# Nanobody mutations at an interface with CaiE

Target, carnitine operon protein CaiE from Bacillota: MAQIISFGGHAPQIDPTAYIAESAVIIGNVTIKAGANIWPHTVIRGDESQIIIGENVSIQDNSTVHTYPALPMIIGDNTLVGHNVILHGHSIGKGCLIGMGSILMDATEIGDESIIGAGTMITKKKVIPPRSLVYGMPAKVVRELSQEEVDGVQSEVKLYADLGAEYKKIQGE

Starting nanobody (VHH): QVQLQESGGGLVQPGGSLRLSCAASGSVSSEHIYGWYRQPPGKQREWVATILSSGRTEYADSVKGRFAISRDNAKNTVYLQMNDLKPEDTAVYYCNAILDGDTSWGQGTQVTVSS

In silico complex, binder last:
Amino acid sequence: MAQIISFGGHAPQIDPTAYIAESAVIIGNVTIKAGANIWPHTVIRGDESQIIIGENVSIQDNSTVHTYPALPMIIGDNTLVGHNVILHGHSIGKGCLIGMGSILMDATEIGDESIIGAGTMITKKKVIPPRSLVYGMPAKVVRELSQEEVDGVQSEVKLYADLGAEYKKIQGE
Amino acid sequence: QVQLQESGGGLVQPGGSLRLSCAASGSVSSEHIYGWYRQPPGKQREWVATILSSGRTEYADSVKGRFAISRDNAKNTVYLQMNDLKPEDTAVYYCNAILDGDTSWGQGTQVTVSS
């Protein structure tokens, strides 16, 4: 059973359709919207400000979502967050892919429909334009994405939303 | 250090409108992120809206489509336009400002929606 922990008078608000892995830890002022899927050993800790997980958002294994005091962390609908990602920023737009092992530091903003490549470090206050392909440590915008690449992210988002629904059925058994 | 002062609160009938202002002074930066929060009677403070340094806005579901946050960097002022007000919007409204992990809060302004 996942650890769903109230803190500071805030209980996590989790849509009934969301999948939450049994080893996940969800603390405090967290909203998880419909179709979101939160994979094993992920920690979402809303003890310093509000965290909002959009519809169909996937947060893969061993990822961390935390915030600075009074700065909400907002992950837009249909975004895929890869394995072992550290999210300590402010906003990630709709339809993004955050590559495994990436670090998004304080007050970072990722524009809609962007791909952050595996192992990328987005340094404090960096603003990434929409439809950007981004790599590196520290991160650089490499180029604009094609529509095909944007559509490809959505195919993966759907795949994980469907897989999460299957895991949720098993969890209910 | 940023100082924030809210104004524009008051008593309004259901369906009415108000515009709140939050004047920022001191070490104000164009990189500041601003937000509006509210504390309903007997409840905890809850997030209402955020305006990012980029100008991008986000809203709580309960106010989406009725409230609009905006900023005027020339005047160092943040606004909350509140339309189609409902009794459940009754609260003390606070603005905040965030830069580099440093958070400042205003003293709040009362909004009361009552027939």
């Amino acid at each position: 059973m996942a650890q769903i922990i109230s803190f500071g008078g805030h209980a996590p608000q989790i849509d009934p359709t969301a999948y939450i892995a049994e080893s996940a830890v969800i603390i405090g002022n967290v909203t998880i919207k419909a179709g979101a899927n939160i994979w094993p050993h992920t920690v979402i800790r809303g003890d310093e400000s509000q965290i909002i997980i959009g519809e169909n958002v996937s947060i893969q294994d061993n990822s961390t979502v935390h915030t600075y005091p009074a700065l909400p962390m907002i992950i837009g609908d249909n975004t895929l967050v890869g394995h072992n990602v550290i999210l300590h920023g402010h906003s990630i737009g709709k339809g993004c892919l955050i590559g495994m092992g990436s670090i998004l530091m304080d007050a970072t903003e990722i524009g809609d429909e962007s791909i952050i490549g595996a192992g990328t470090m987005i340094t404090k206050k960096k603003v990434i334009p929409p439809r950007s392909l981004v790599y590196g440590m520290p991160a650089k915008v490499v180029r604009e994405l094609s529509q095909e690449e944007v559509d490809g992210v959505q195919s993966e988002v759907k795949l994980y939303a469907d897989l999460g629904a299957e895991y949720k059925k098993i969890q209910g058994e | 250090q940023v100082q924030l002062q809210e104004s524009g609160g008051g008593l309004v009938q259901p369906g009415g409108s108000l515009r709140l202002s939050c004047a920022a002074s001191g070490s104000v930066s164009s990189e500041h992120i601003y937000g509006w929060y509210r504390q309903p009677p007997g409840k905890q403070r809850e997030w209402v809206a955020t305006i990012l340094s980029s100008g991008r806005t986000e809203y709580a579901d309960s106010v989406k489509g009725r409230f609009a946050i905006s900023r005027d960097n020339a005047k160092n002022t943040v606004y909350l336009q509140m339309n189609d007000l409902k009794p459940e919007d009754t609260a003390v409204y606070y603005c905040n400002a965030i830069l580099d992990g440093d958070t400042s809060w205003g003293q709040g302004t009362q909004v009361t929606v009552s027939s």

The site lay mostly on CaiE loops, including G8–H10, Y68–P72, H90–S91, A107, E109 and K125, along with strand residues I52 and I74. Numbering runs sequentially along each chain, without an antibody scheme. All structures and binding outcomes here were computed, not measured. Each variant was built on and compared with the reference, meaning the best design up to that point.

## CDR1 and target K125

E31D shortened a binder glutamate that formed a salt bridge with target K125. The mutation appeared inconsequential for predicted binding, and the starting design remained the reference. D31 only grazed the lysine, and binder Q44 lost its hydrogen bond to target H10.

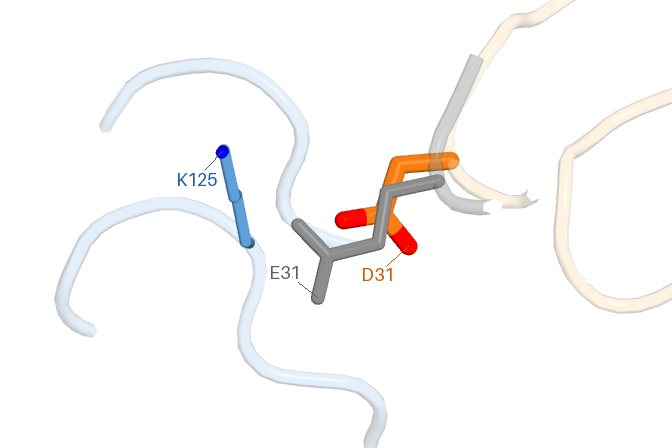
E31D beside target K125, with the old side chain in gray, the new one in orange and target residues in blue. Each close-up shows one of several predicted models, with close polar atoms joined by dashes; some don't hold up in repeat predictions, and the text doesn't count them.

E31V removed the charge from the same bridging residue. It left the modelled interaction about as strong and was not kept. V31 made no lasting contact, although binder H32, I33 and R56 gained contacts elsewhere. Both results suggested that this salt bridge was dispensable.

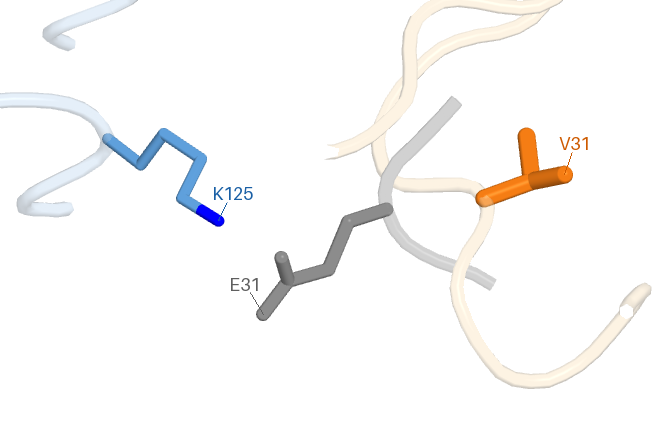
E31V beside target K125.

## CDR2 and target H90 and E109

T50D, L52I and E58N came together. Binder T50 had skimmed target P72 and H90, L52 had packed against H90 and E109, and E58 had rested on I74. By the model's reckoning this variant was a stronger binder, and it became the reference. D50 hydrogen-bonded to H90 despite sitting near the like charge of E109, I52 kept only the E109 contact, and N58 hydrogen-bonded to both. The new polar contacts plausibly helped, though no single mutation could be credited.

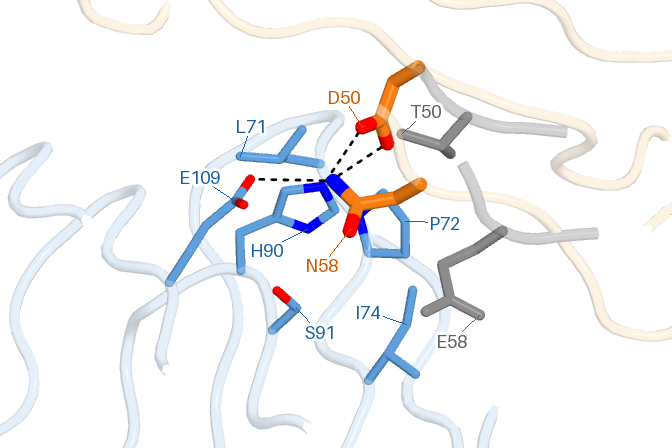
E58N and T50D among target L71, P72, I74, H90, S91 and E109.

D50H and N58D replaced the binder's two hydrogen-bond partners for target H90. Predicted binding was far weaker than in the reference, and the pair was dropped. The complex could not be placed reliably, leaving no contacts to interpret. D58 may have been repelled by target E109, or H50 may have crowded H90.

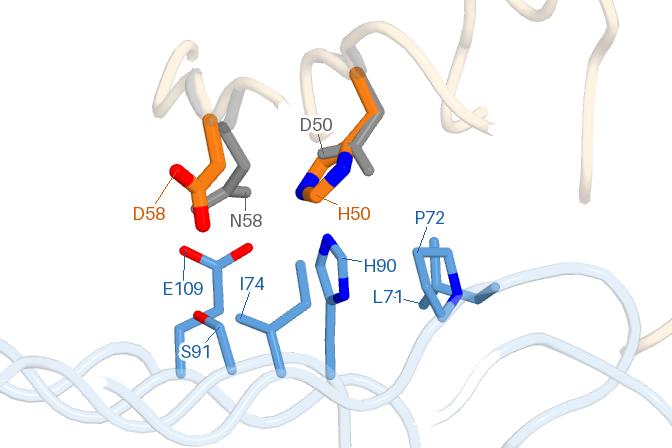
D50H and N58D laid onto the earlier design's pose, near target I74, H90 and E109.

## CDR3 and the target's Y68–L71 loop

L99R put a long, positive side chain where the binder's leucine had brushed target Y68. This variant underperformed the reference in predicted binding and was set aside. Its pose was uncertain, so contacts offered no explanation.

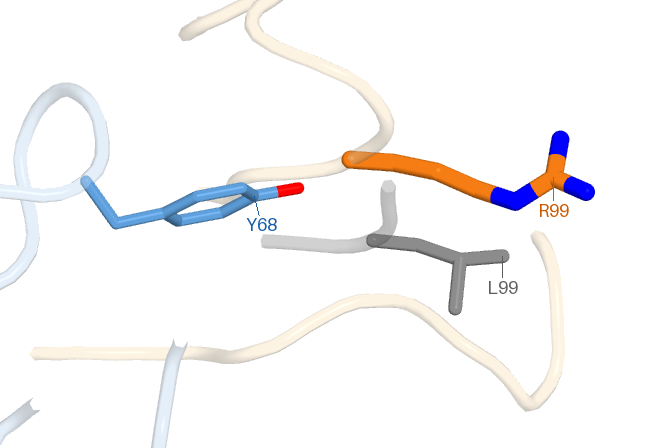
L99R beside target Y68.

N96E added a negative charge at a binder position that had only just reached target A70. The mutation appeared highly unfavorable to predicted binding and was discarded. Again no dependable pose emerged. A carboxylate may have been costly in a sheltered spot beside an alanine, which cannot balance its charge.

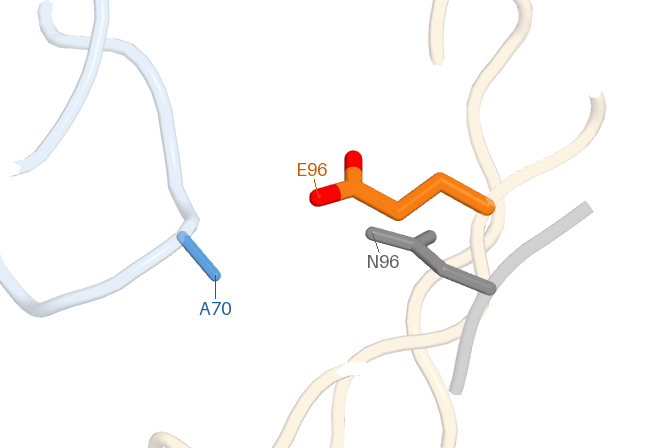
N96E beside target A70.

## CDR2 and CDR3 across the site

I52M and N96L changed a binder isoleucine lying against target E109 and the asparagine at the fringe of A70. Together they greatly strengthened the predicted interaction, and both entered the reference. M52 spread across target H90, A107 and E109, while L96 still hardly met A70. Binder Q44 gained a hydrogen bond to the target G8 backbone and D50 reached L71, although D100 lost a backbone hydrogen bond to Y68. Methionine's flexible reach may have filled the patch better, but its share could not be separated from that of L96.

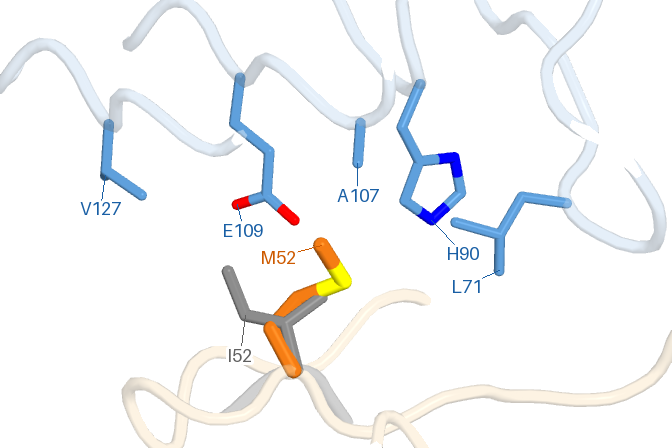
I52M among target L71, H90, A107, E109 and V127.

N58Y replaced the binder asparagine that hydrogen-bonded to target H90 and E109. The model rated this variant a stronger binder, making it the new reference. Y58 packed against H90, S91 and E109 and hydrogen-bonded to the latter two. Tyrosine probably suited this partly polar surface because it added a broad ring while still offering a hydrogen-bonding group.

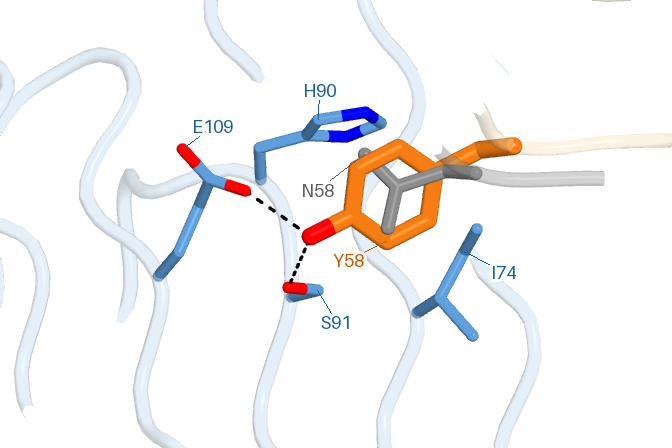
N58Y among target I74, H90, S91 and E109.

I33Y, Y58L and G101Q altered that tyrosine, the binder isoleucine resting on target L71, and a glycine whose backbone hydrogen-bonded to target Y68. Modelled binding was much weaker than in the reference, and none was retained. Y33 added hydrogen bonds to E109 and the A107 backbone, and Q101 added packing on Y68, but L58 touched only H90. Losing the tyrosine's contacts may have outweighed those gains, though either other mutation could also have hurt.

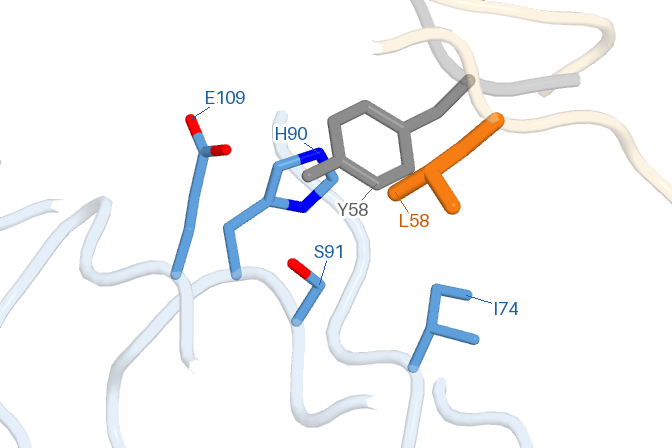
Y58L among target I74, H90, S91 and E109.

D50T and Y58N restored earlier binder residues, removing an aspartate that touched target L71 and hydrogen-bonded to H90, along with the tyrosine spanning H90, S91 and E109. The variant fell short of the reference in predicted binding and was not kept. T50 merely packed on H90, while N58 contacted I74 and hydrogen-bonded to H90. This agreed with the earlier preference for tyrosine and left the contribution of D50 unresolved.

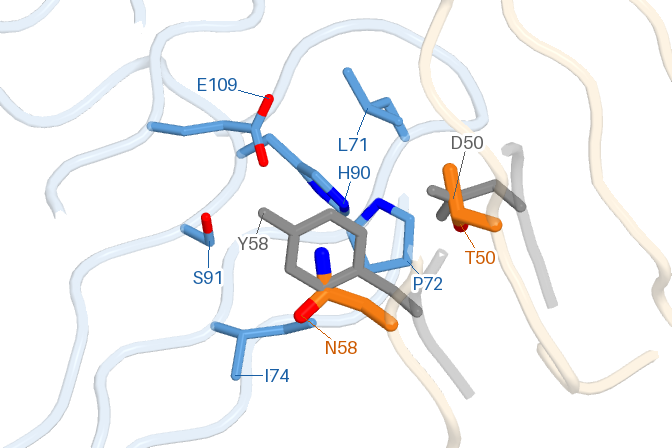
Y58N and D50T among target L71, P72, I74, H90, S91 and E109.

R56N replaced a binder arginine that formed a salt bridge with target E109 and packed against V127. The mutation appeared favorable to predicted binding and joined the reference. N56 hydrogen-bonded to E109, as binder S54 now did, and Y58 gained packing on target I74, while framework residues Y37 and Q44 lost some packing. The smaller side chain may have let CDR2 settle around the glutamate, repaying the loss of the salt bridge.

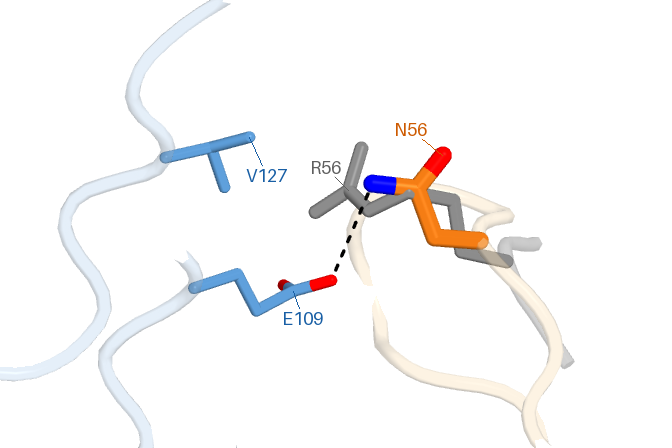
R56N beside target E109 and V127.

L96M lengthened the binder leucine that made marginal contact with target A70. It left the predicted interaction essentially unchanged, so leucine stayed. M96 and binder T103 both packed on A70, which suggested that extra contact with this alanine was worth little.

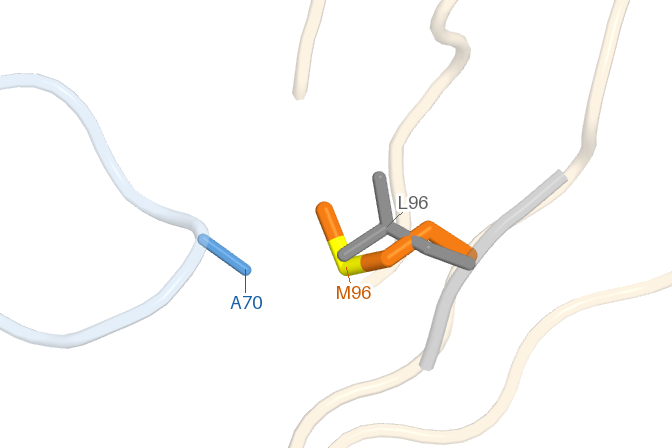
L96M beside target A70.

S54K exchanged a binder serine hydrogen-bonded to target E109 for a lysine. By the model's reckoning the variant bound about as well as the reference, which kept its serine. K54 formed no salt bridge with E109 and only grazed target V127, so the serine's hydrogen bond seemed expendable.

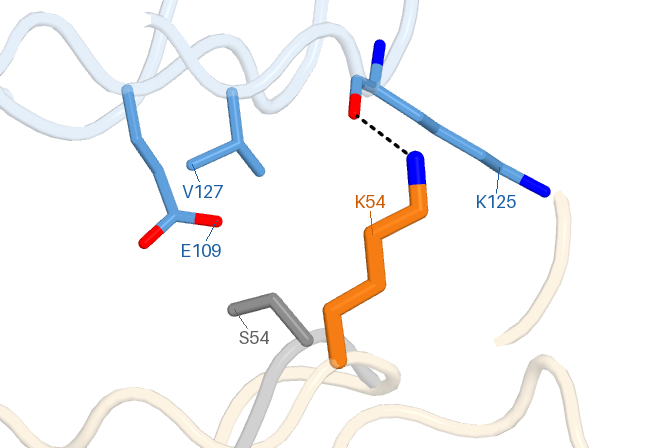
S54K near target E109, K125 and V127.

## Binder position 58 and the surrounding loops

E31Y, Y58W and G101T came together. Binder E31 had by then only brushed target K125, Y58 had covered I74, H90, S91 and E109, and the G101 backbone had hydrogen-bonded to Y68. Predicted binding was far weaker than in the reference, and the set was dropped. Y31 found no stable partner, W58 kept three of the tyrosine's neighbors but lost E109, and T101 lost the backbone bond. The missing hydrogen bonds were plausible causes, though neither was tested alone.

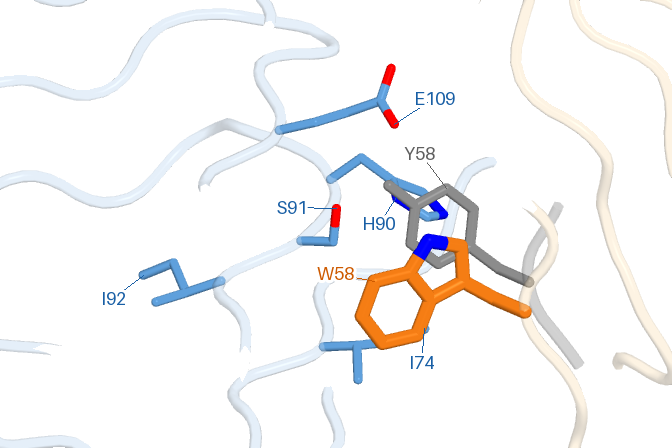
Y58W among target I74, H90, S91, I92 and E109.

I33L and Y58W paired the same tryptophan substitution with a change to the binder isoleucine on target L71. This variant underperformed the reference in modelled binding and was not adopted. L33 still packed on L71, although binder D50 no longer did, and W58 again missed E109. The repeat suggested that a larger ring could not stand in for the tyrosine hydroxyl, but I33L may have contributed.

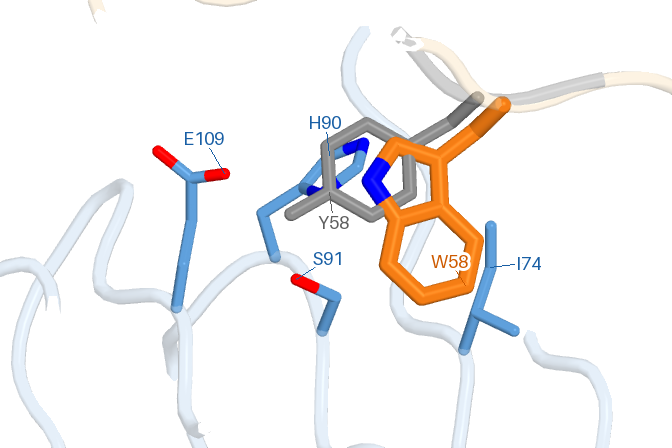
Y58W among target I74, H90, S91 and E109.

I33T, N56H and Y58S changed the binder's isoleucine on target L71, its asparagine bonded to E109 and its tyrosine over H90. The combination appeared strongly unfavorable to predicted binding, and the reference stood. H56 kept the E109 hydrogen bond and added packing on V127, but T33 and S58 scarcely reached the target, and binder M52 lost L71 and H90. Shrinking two side chains probably left the center of the interface poorly filled.

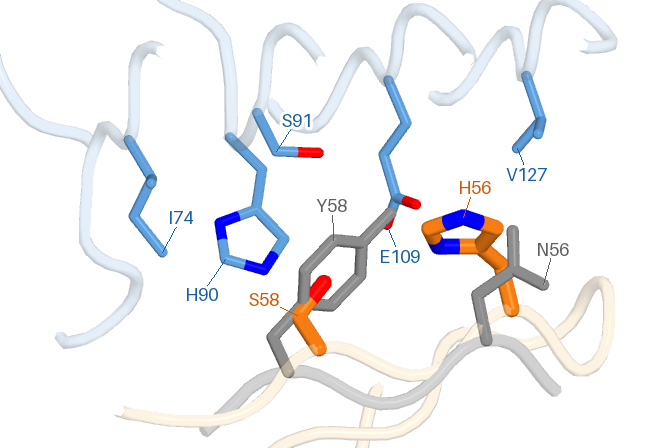
Y58S and N56H among target I74, H90, S91, E109 and V127.

## The resulting interface

The best design overall was the reference established by R56N. It carried T50D, L52M, R56N, E58Y and N96L, had a confidently modelled interface, and was predicted to bind far better than the start.

Final nanobody: QVQLQESGGGLVQPGGSLRLSCAASGSVSSEHIYGWYRQPPGKQREWVADIMSSGNTYYADSVKGRFAISRDNAKNTVYLQMNDLKPEDTAVYYCLAILDGDTSWGQGTQVTVSS

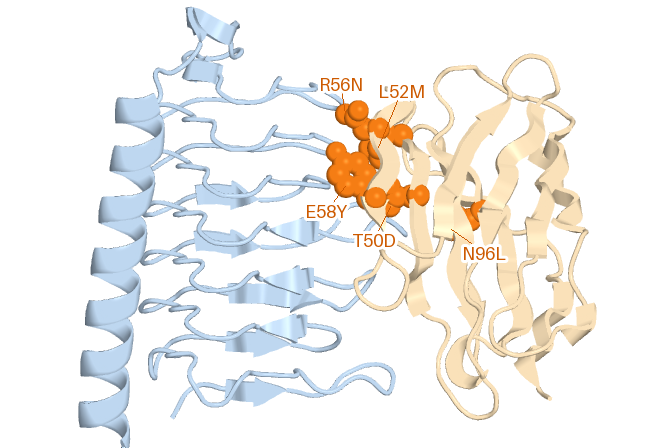
The whole final complex, with the target in pale blue, the binder in pale orange and side chains that differ from the start as orange spheres.

The predictions favored a binder whose CDR2 covered the target's H90–E109 patch with both packing and hydrogen bonds. The clearest preferences were tyrosine at binder position 58, offering a ring and a hydroxyl, and asparagine over arginine at 56. Flexible, hydrophobic M52 and the H90 partner D50 also belonged to the favored design, though neither was tested alone.

Around that center, binder I33 and I98 supplied nonpolar packing on target L71, W47 covered P72 and I74, and Y37 and G101 hydrogen-bonded to the Y68–A70 stretch. Binder D61 and D100 paired with target K33 and K125. Of these supporting positions, only 33 and 101 were varied, always in combination. Binder positions 31 and 54 tolerated the changes tried, and 96 accepted leucine or methionine.

The predictions argued against glutamate at binder position 96 and arginine at 99. With less certainty, because the mutations came in groups, they also disfavored histidine at 50 with aspartate at 58, replacing I33 or G101, and giving up Y58 for a smaller residue or for tryptophan.